Replacements in a nanobody against a HAD-IB family hydrolase

The target was a HAD-IB family hydrolase, or possibly one domain of it, from a candidate division WOR-3 bacterium. The site spanned helices, strands and loops, mixing aromatic side chains with polar and charged ones. All structures and binding changes here were computed, and none was measured.

Target sequence: MSKACFFDLDGTLIPNPSSEVRFLKILFKKLQISPSGVVIWFLESLFKYKNFKNSKAYYHGLKAEHIYKVLKSSQNKIIKAISQKAIDHIEQKRKEGYRLFLITGAPDFIAQVVSDYLKLEGFYASFLEIRNGKYTGKIKGKIPFGKNKEFILKEIARREGIELKNSITYADHHKDIHFLEASGIFFAVNPTKKLRKIVPQNQILIWD

Starting binder, a 112-residue nanobody: EVQLVESGGGLVQAGGSLRLSCVASGIDDDLISMAWYRQPPGNERDWVATITVGYGSYADSVKGRFTVSRDNAKNTLYLQMNSLEPEDTATYYCWDYAHQIWGQGTLVTVSS

The two are predicted to dock like this:
């Protein structure tokens, strides 16, 4: 049975603001959408989807080819946002024989950029549905938020023959407590105030 | 129900080329995040390449020799393998991230 590290992305490997916010700022600027247009865009997305925070409706109708072009021109900004302390920690765990995985609510194309740069074994992300070259705004598969992160981690471990009691989970947010506790070892990285109160000091990491 | 079927494996001499195909059925134009993995004889499965929105990423051992691509009109993922080496001998699997499924595999044997 092998052992693994499971990393959250936003707030953990990449300090705030999130990788997706960084990408969306560039995307909306390239679309020449005014600040009021951004607000309207989000309101329309909220109206169309009853579970707005569990969808990516703001991508609806965008051409995948256009997202690719924006990603290529902006990926270095995402990569530079990764904490050097996170990079060093990952390399140490690789030398210790840990398999390395990313589980994130970020879009799949952002997760791929990060996973490629950090040479991670695999990732689970918000896999954005595409039809006829355009995004639909829907997320395919299980949505990697909240309790679902724990489920996804356990499914990866079962499929890959990973022993969770010798594995490590990393996240920043108290809403990820079930994800953190799914492995035998966990670290609260840059923890929220609520998470910091319930985690021993020796399980806190600061990756600024 | 989504199914993945690999093909194109076989015996090839070192220095040669092969193109692997992975055809998805039970899907309607949403091949999005796909990968190739390989399992050398007697070893664990290794990541080879991933493609998402059109961006291909590669394991260091295959960079410059292998190219991942897809044809959404045919619901097919490809792996073009050039300058093959005996160390590339493995069963090659395609992986669909969104549906969390493997294909059955196709064997590639590279003779020296």
């Amino acid at each position: 049975m092998s052992k693994a590290c499971f990393f959250d992305l936003d707030g953990t490997l990449i300090p705030n603001p999130s990788s997706e916010v960084r990408f969306l700022k560039i995307l909306f600027k390239k679309l020449q959408i005014s600040p009021s247009g951004v607000v309207i865009w989000f309101l329309e997305s909220l109206f169309k989807y009853k579970n707005f925070k569990n969808s990516k409706a703001y991508y609806h109708g965008l051409k995948a080819e256009h997202i690719y072009k924006v990603l290529k021109s902006s990926q270095n900004k995402i990569i530079k946002a990764i904490s050097q302390k996170a990079i060093d920690h990952i390399e140490q765990k690789r030398k210790e024989g840990y398999r390395l995985f990313l589980i994130t609510g970020a879009p799949d194309f952002i997760a791929q950029v990060v996973s490629d740069y950090l040479k991670l074994e695999g990732f689970y992300a918000s896999f954005l549905e595409i039809r006829n070259g355009k995004y639909t705004g829907k997320i395919k598969g299980k949505i990697p938020f909240g309790k679902n992160k724990e489920f996804i981690l356990k499914e990866i471990a079962r499929r890959e023959g990973i022993e969770l009691k010798n594995s490590i989970t990393y996240a920043d947010h108290h809403k990820d407590i079930h994800f953190l506790e799914a492995s035998g070892i966990f670290f609260a990285v840059n923890p929220t105030k609520k998470l910091r109160k319930i985690v021993p000091q020796n399980q806190i990491l600061i990756w600024d | 129900e989504v199914q993945l079927v690999e093909s194109g494996g076989g015996l090839v001499q070192a220095g040669g080329s092969l193109r692997l195909s992975c055809v998805a059925s039970g899907i309607d134009d949403d091949l999005i995040s796909m990968a190739w993995y390989r399992q050398p004889p007697g070893n664990e499965r290794d990541w080879v390449a991933t493609i998402t929105v059109g961006y291909g990423s590669y394991a260091d051992s295959v960079k410059g020799r292998f190219t991942v691509s897809r044809d959404n009109a045919k619901n097919t993922l490809y792996l073009q393998m050039n300058s093959l080496e005996p160390e590339d001998t493995a069963t090659y699997y395609c992986w669909d991230y969104a549906h969390q499924i493997w294909g059955q595999g196709t064997l590639v044997t590279v003779s020296s």

Numbering ran sequentially along each chain, without an antibody scheme. Each trial was made on the baseline, the best design up to that point, and compared with it.

Trial 1 was Y55K. The binder's Tyr55, in CDR2, lay against target Tyr68 and Gln112 and hydrogen-bonded to Asp116 and, through backbone, to Gln112. In summary, Y55K was a predicted setback. Lysine only grazed those residues, and binder Thr50 lost its backbone hydrogen bond with Gln112. The flexible, charged chain probably settled less well than the ring. The baseline stayed.

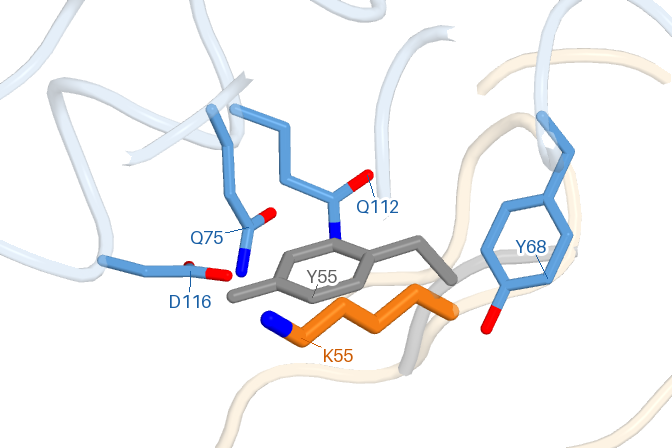
Y55K near target Tyr68, Gln112 and Asp116, with the old side chain gray, the new one orange and target residues blue. Dashes in these pictures mark polar contacts in a single prediction; the text goes by what most predictions agree on, which may be fewer bonds.

Trial 2 was A98V, in CDR3, where the binder's alanine touched target Phe127. Predicted binding improved over the baseline. Valine kept Phe127 and reached Lys140, its extra methyl groups probably filling space beside them. Elsewhere, binder Thr52 gained a backbone hydrogen bond with target Gln112, while binder Ile32 left target Ile130. A98V entered the baseline.

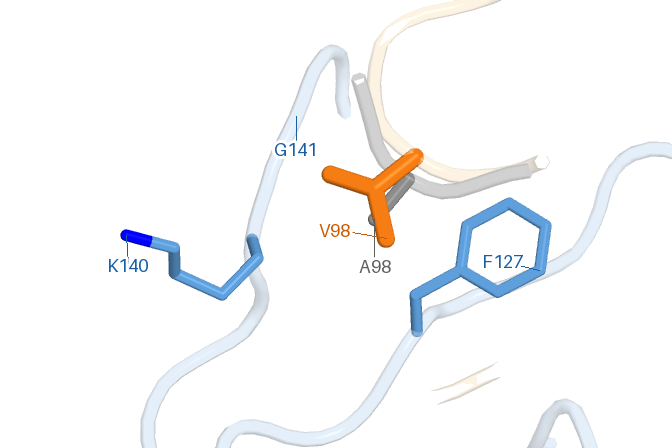
A98V near target Phe127, Lys140 and Gly141.

Trial 3 was T50S. The binder's Thr50, in CDR2, made a backbone hydrogen bond with target Gln112. Following T50S, predicted binding was reduced. Serine hardly reached Gln112, and binder Thr52 and Tyr55 lost their hydrogen bonds to it. In this setting, the threonine methyl may have helped hold CDR2 in place. Thr50 stayed.

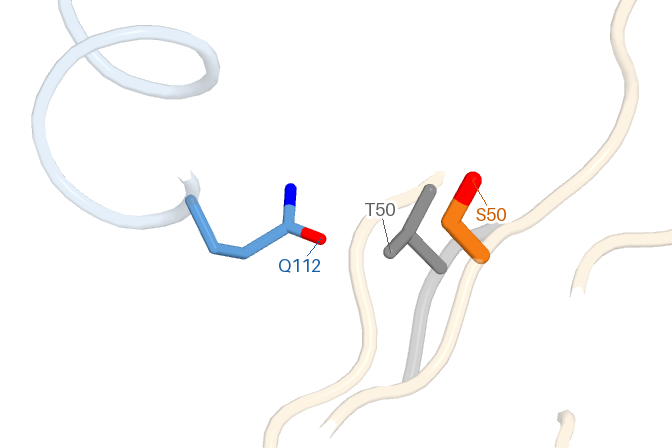
T50S beside target Gln112.

Trial 4 was W95Q, in CDR3, where the binder's tryptophan rested against target Arg159. Should the binder carry W95Q, its affinity was expected to fall. Glutamine found no lasting contact, and binder Gln100 lost its hydrogen bond to Arg159, although binder His99 gained a backbone one. A broad aromatic face probably suited the arginine's flat, charged group better. Trp95 stayed.

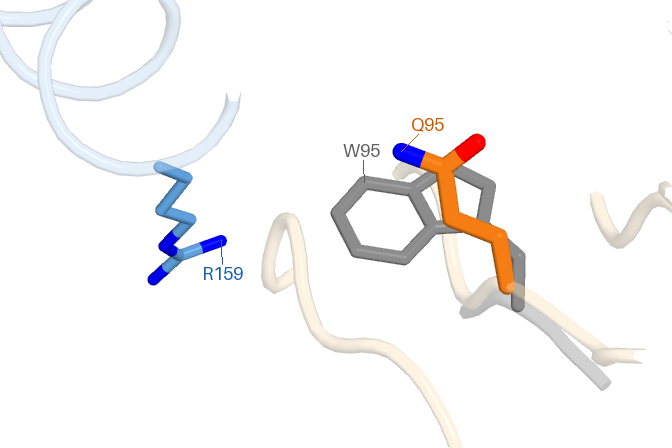
W95Q beside target Arg159.

Trial 5 was T50L+Y97I. Binder Thr50 had its backbone hydrogen bond with target Gln112, and binder Tyr97, in CDR3, lay against target Phe123 and Phe127. Introduced together, the replacements were a large setback for predicted binding. The complex could not be modelled reliably, so there were no contacts to explain the loss or assign it to either change. Both were dropped.

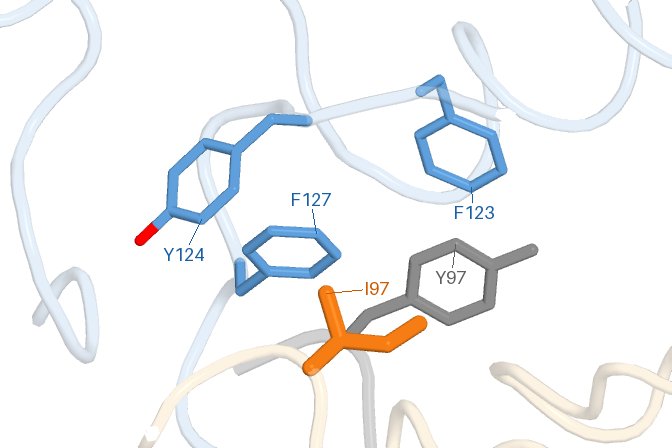
Y97I near target Phe123, Tyr124 and Phe127.

Trial 6 was I32L+T50G. Binder Ile32, in CDR1, touched target Lys140, and binder Thr50 was bonded to target Gln112. The pair amounted to a large predicted setback. Leucine lay against target Ile130, glycine held no lasting contact, and binder Thr52 and Tyr55 again lost their hydrogen bonds with Gln112. The resemblance to T50S suggested a loosened CDR2, though neither replacement was tested alone. The baseline stayed.

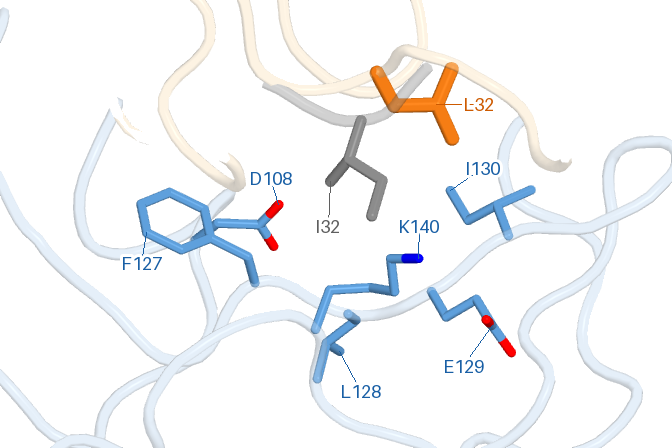
I32L near target Asp108, Phe127, Ile130 and Lys140.

Trial 7 was T50I, exchanging the hydroxyl of the binder threonine at target Gln112 for an ethyl group. Predicted binding deteriorated versus the baseline. Isoleucine kept the backbone hydrogen bond and pressed against target Gln112 and Phe123, and binder Ile32 regained target Ile130. These contacts did not explain the decline, although a small polar side chain may simply have suited the spot better. T50I was dropped.

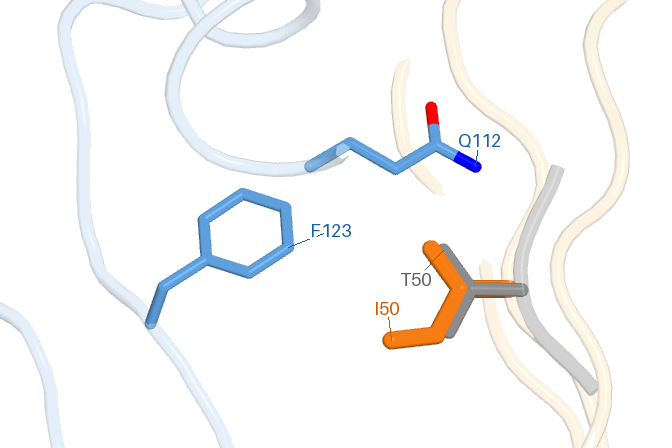
T50I near target Gln112 and Phe123.

Trial 8 was Y55L+Y97Q. Binder Tyr55 lay against target Tyr68 and Gln112, with a hydrogen bond to Gln75 and a backbone one with Gln112. Binder Tyr97 touched target Phe123 and Phe127. Following the two replacements, predicted binding was essentially unaltered. Leucine kept the packing without the hydrogen bonds, glutamine kept only Phe127, and binder Ser33, Tyr37 and Gln100 also lost contacts. Why this cost so little was unclear, but neither ring appeared indispensable. The baseline stayed.

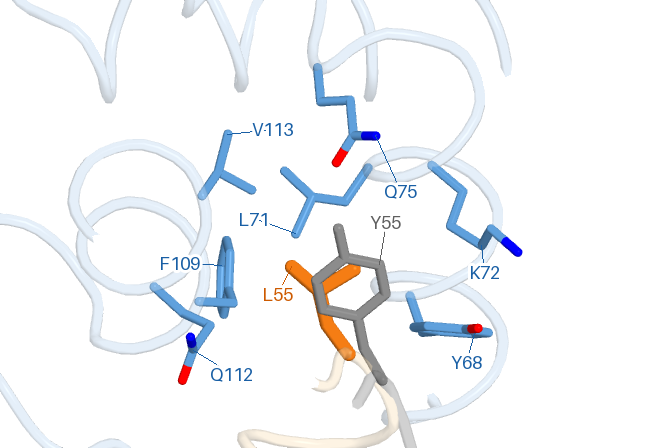
Y55L near target Tyr68, Gln75, Phe109 and Gln112.

Trial 9 was S57A, in CDR2, where the binder's serine sat against target Asp116. With S57A, affinity was expected to fall. Alanine still touched Asp116, but binder Thr52 and Tyr55 lost their hydrogen bonds with target Gln112. The small hydroxyl side chain probably supported that polar network. Ser57 stayed.

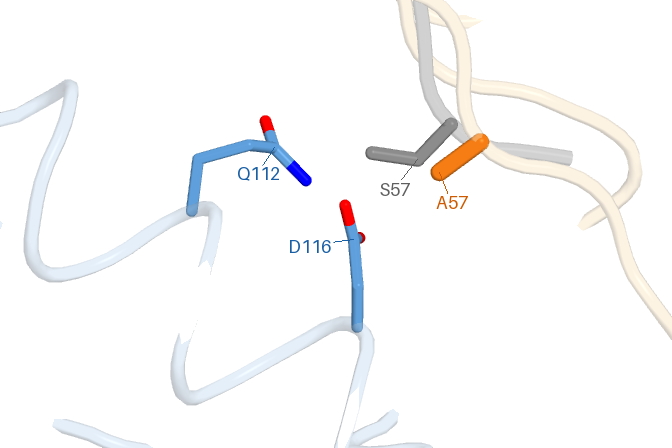
S57A near target Gln112 and Asp116.

Trial 10 was I32N, at the binder isoleucine touching target Lys140. Introduced into this binder, I32N was an improvement for predicted binding. Asparagine hydrogen-bonded to target Asp108 and the backbone of Leu128, and lay against Ile130. Its amide apparently satisfied polar groups that a hydrocarbon could not. I32N joined A98V in the baseline.

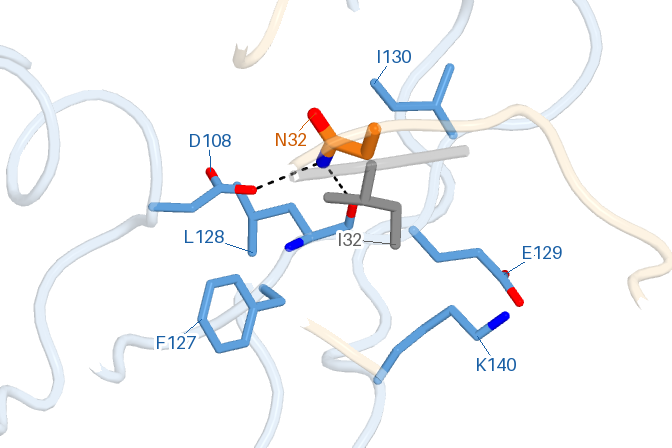
I32N near target Asp108, Leu128, Ile130 and Lys140.

Trial 11 was S33A. The binder's Ser33, in CDR1, hydrogen-bonded to target Asp108 and touched Phe127. In summary, S33A was predicted to be neutral. Alanine kept Phe127 but gave up the hydrogen bond, and binder Tyr37 lost its bond to the backbone of target Glu121. The hydroxyl seemed to add little, perhaps because binder Asn32 also engaged Asp108. The baseline stayed.

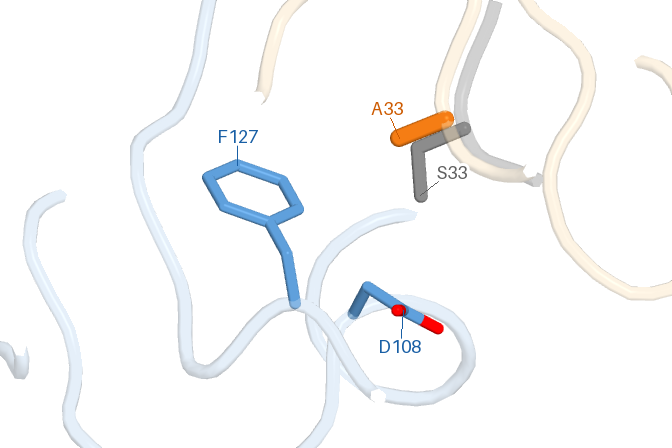
S33A near target Asp108 and Phe127.

Trial 12 was S57N. In this baseline, binder Ser57 hydrogen-bonded to target Gln112 and touched Asp116. Predicted binding deteriorated sharply. Asparagine bonded to Asp116 instead, binder Thr50 lost its backbone bond with Gln112, and binder Ser33 and Thr52 lost contacts with target Asp108. The larger amide may have displaced its neighbors, so that serine's size mattered as well as its polarity. Ser57 stayed.

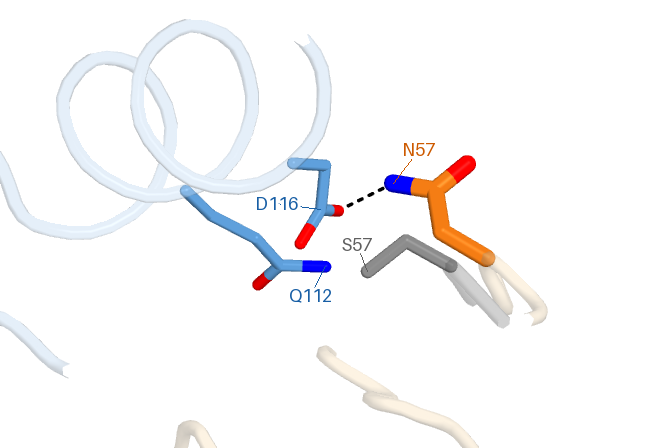
S57N near target Gln112 and Asp116.

Trial 13 was T50S+Y55N. Binder Thr50 and Tyr55 each touched target Gln112 and made a backbone hydrogen bond with it, and Tyr55 also lay against Tyr68 and Val113. Following this pair, predicted binding was enhanced. Ser50 hydrogen-bonded to Gln112, Asn55 only brushed Tyr68, and the binder's framework Trp47 came against target Asp116. Some contacts were lost, including that of binder Asn32 with the target's Leu128 backbone. Since T50S alone had fared worse on an earlier baseline, its effect seemed to depend on context, perhaps on CDR2 reseating without the ring. Neither replacement could be credited separately, and both entered the baseline.

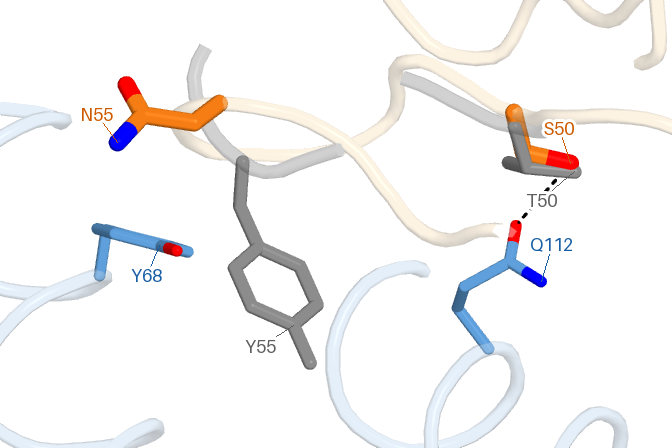
Y55N+T50S near target Tyr68 and Gln112, with the old binder laid onto the new pose.

Trial 14 was D30L. The binder's Asp30, in CDR1, lay against target Ile130 and Arg131, paired backbone to backbone with Ile130, and hydrogen-bonded to the backbone of Asn132 and Gly133. With D30L, affinity was expected to fall steeply. No dependable pose emerged. A carboxylate is well suited to backbone NH groups in a turn, and leucine probably removed such an anchor. Asp30 stayed.

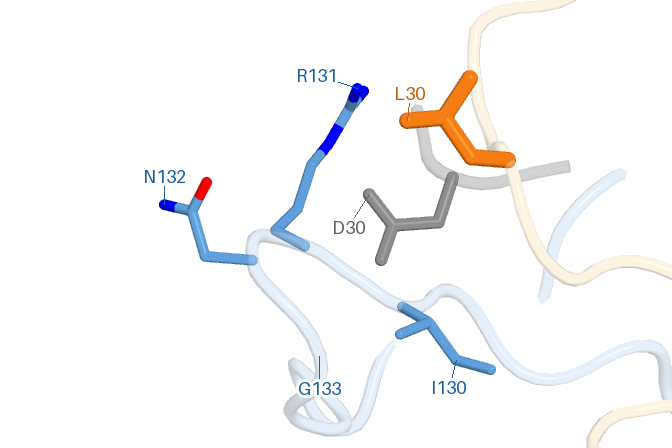
D30L near target Ile130, Arg131, Asn132 and Gly133.

Trial 15 was D29F. The binder's Asp29, in CDR1, formed a salt bridge with target Lys140 and touched Arg131 and the like-charged Glu129. Introduced here, D29F was a large setback for predicted binding. The binder's placement became uncertain, leaving no new contacts to read. Losing the salt bridge and adding a bulky ring among charges probably outweighed any relief from repulsion. Asp29 stayed.

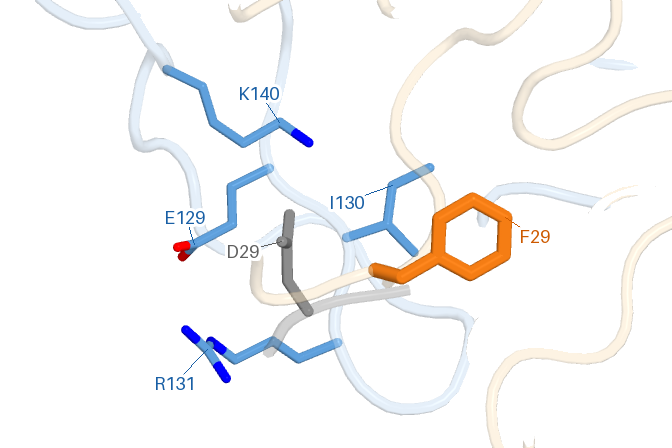
D29F near target Glu129, Arg131 and Lys140, with the variant laid onto the earlier design's pose.

Trial 16 was D28P. The binder's Asp28, in CDR1, met target Arg131 through a salt bridge and a backbone hydrogen bond. In summary, D28P was a neutral change in the prediction. Proline kept only the backbone bond. Binder Asp29 and Asp30 lost some contacts, while binder Asn32 and Ser33 gained hydrogen bonds to target Lys140, possibly in compensation. The baseline stayed.

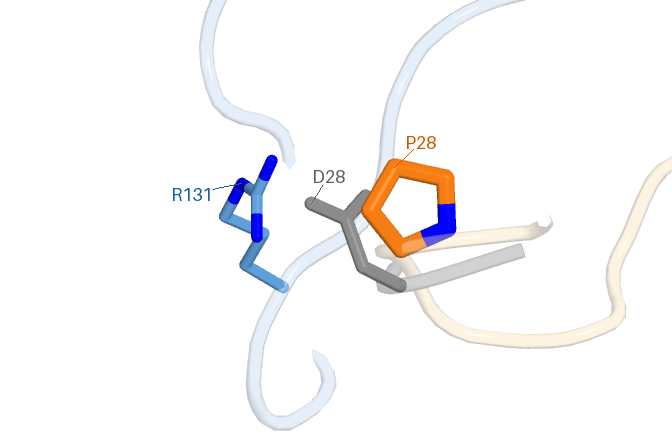
D28P beside target Arg131.

Trial 17 was D28S, at the same binder aspartate paired with target Arg131. Predicted binding held steady. Serine kept the backbone bond and replaced the salt bridge with a hydrogen bond. Together with D28P, this suggested that the charge was dispensable here. The baseline stayed.

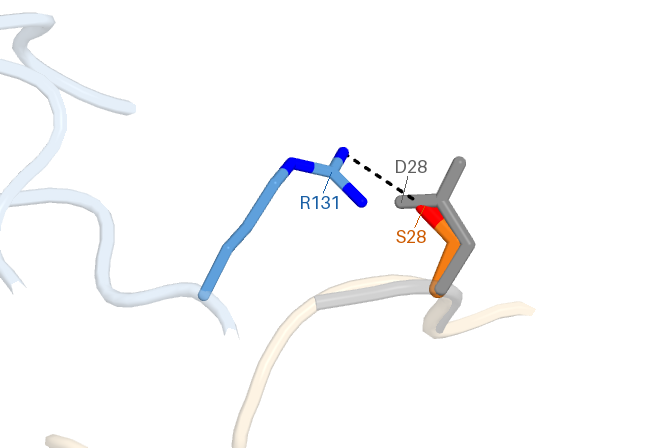
D28S beside target Arg131.

Trial 18 was W95Q+V98N. Binder Trp95 rested against target Arg159, and binder Val98 against target Phe127 and Lys140. Following these replacements, predicted binding was greatly reduced. Gln95 again lacked a lasting contact. Asn98 kept Phe127 and bonded to the backbone of target Leu128, while binder Ser33 moved from target Asp108 and Phe127 to Gln112. Losing the tryptophan probably contributed, as it had alone, but the share of V98N was unresolved. Both were dropped.

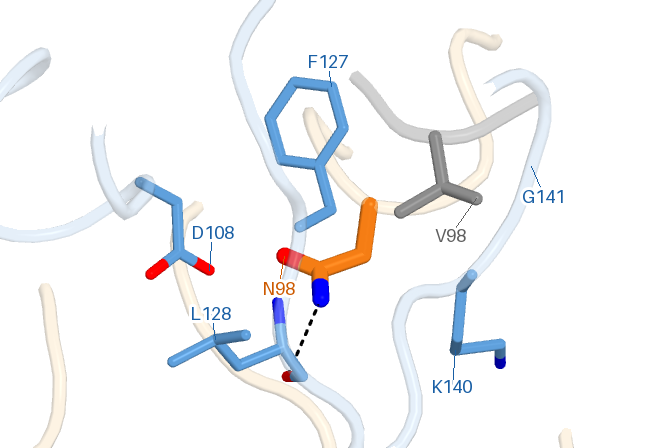
V98N near target Phe127, Leu128 and Lys140.

The best design was the one from trial 13, carrying I32N+T50S+Y55N+A98V. Its interface was modelled with confidence, and it was predicted to bind far better than the start.

Final sequence: EVQLVESGGGLVQAGGSLRLSCVASGIDDDLNSMAWYRQPPGNERDWVASITVGNGSYADSVKGRFTVSRDNAKNTLYLQMNSLEPEDTATYYCWDYVHQIWGQGTLVTVSS

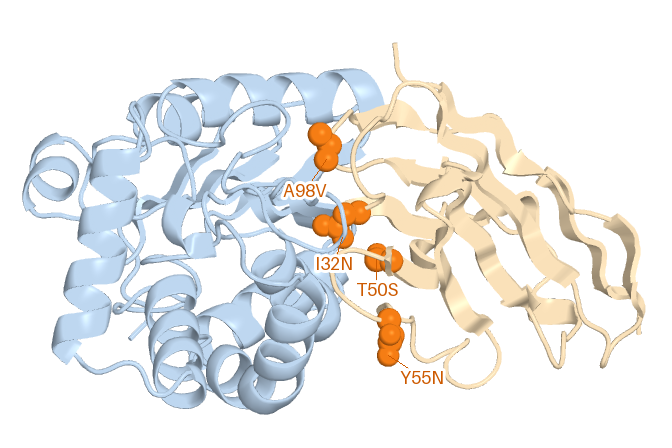
The whole final complex, with the target pale blue, the binder pale orange and side chains that differ from the start as orange spheres.

In CDR1, the predictions favored aspartates at binder positions 29 and 30, facing target Lys140 and the Ile130 to Gly133 loop, and asparagine at 32, facing target Asp108. Hydrophobic replacements at 29 or 30 were strongly disfavored, whereas 28 and 33 tolerated the changes tried. In CDR3, they favored tryptophan at 95 against target Arg159 and valine at 98 against target Phe127 and Lys140, with glutamine at 95 to be avoided.

Around target Gln112 and Asp116, the predictions favored small hydroxyl side chains in CDR2: serine at binder position 57, and at 50 either threonine or, alongside Asn55, serine. Alanine or asparagine at 57, isoleucine at 50 and lysine at 55 were disfavored, and positions 50 and 55 were best judged together.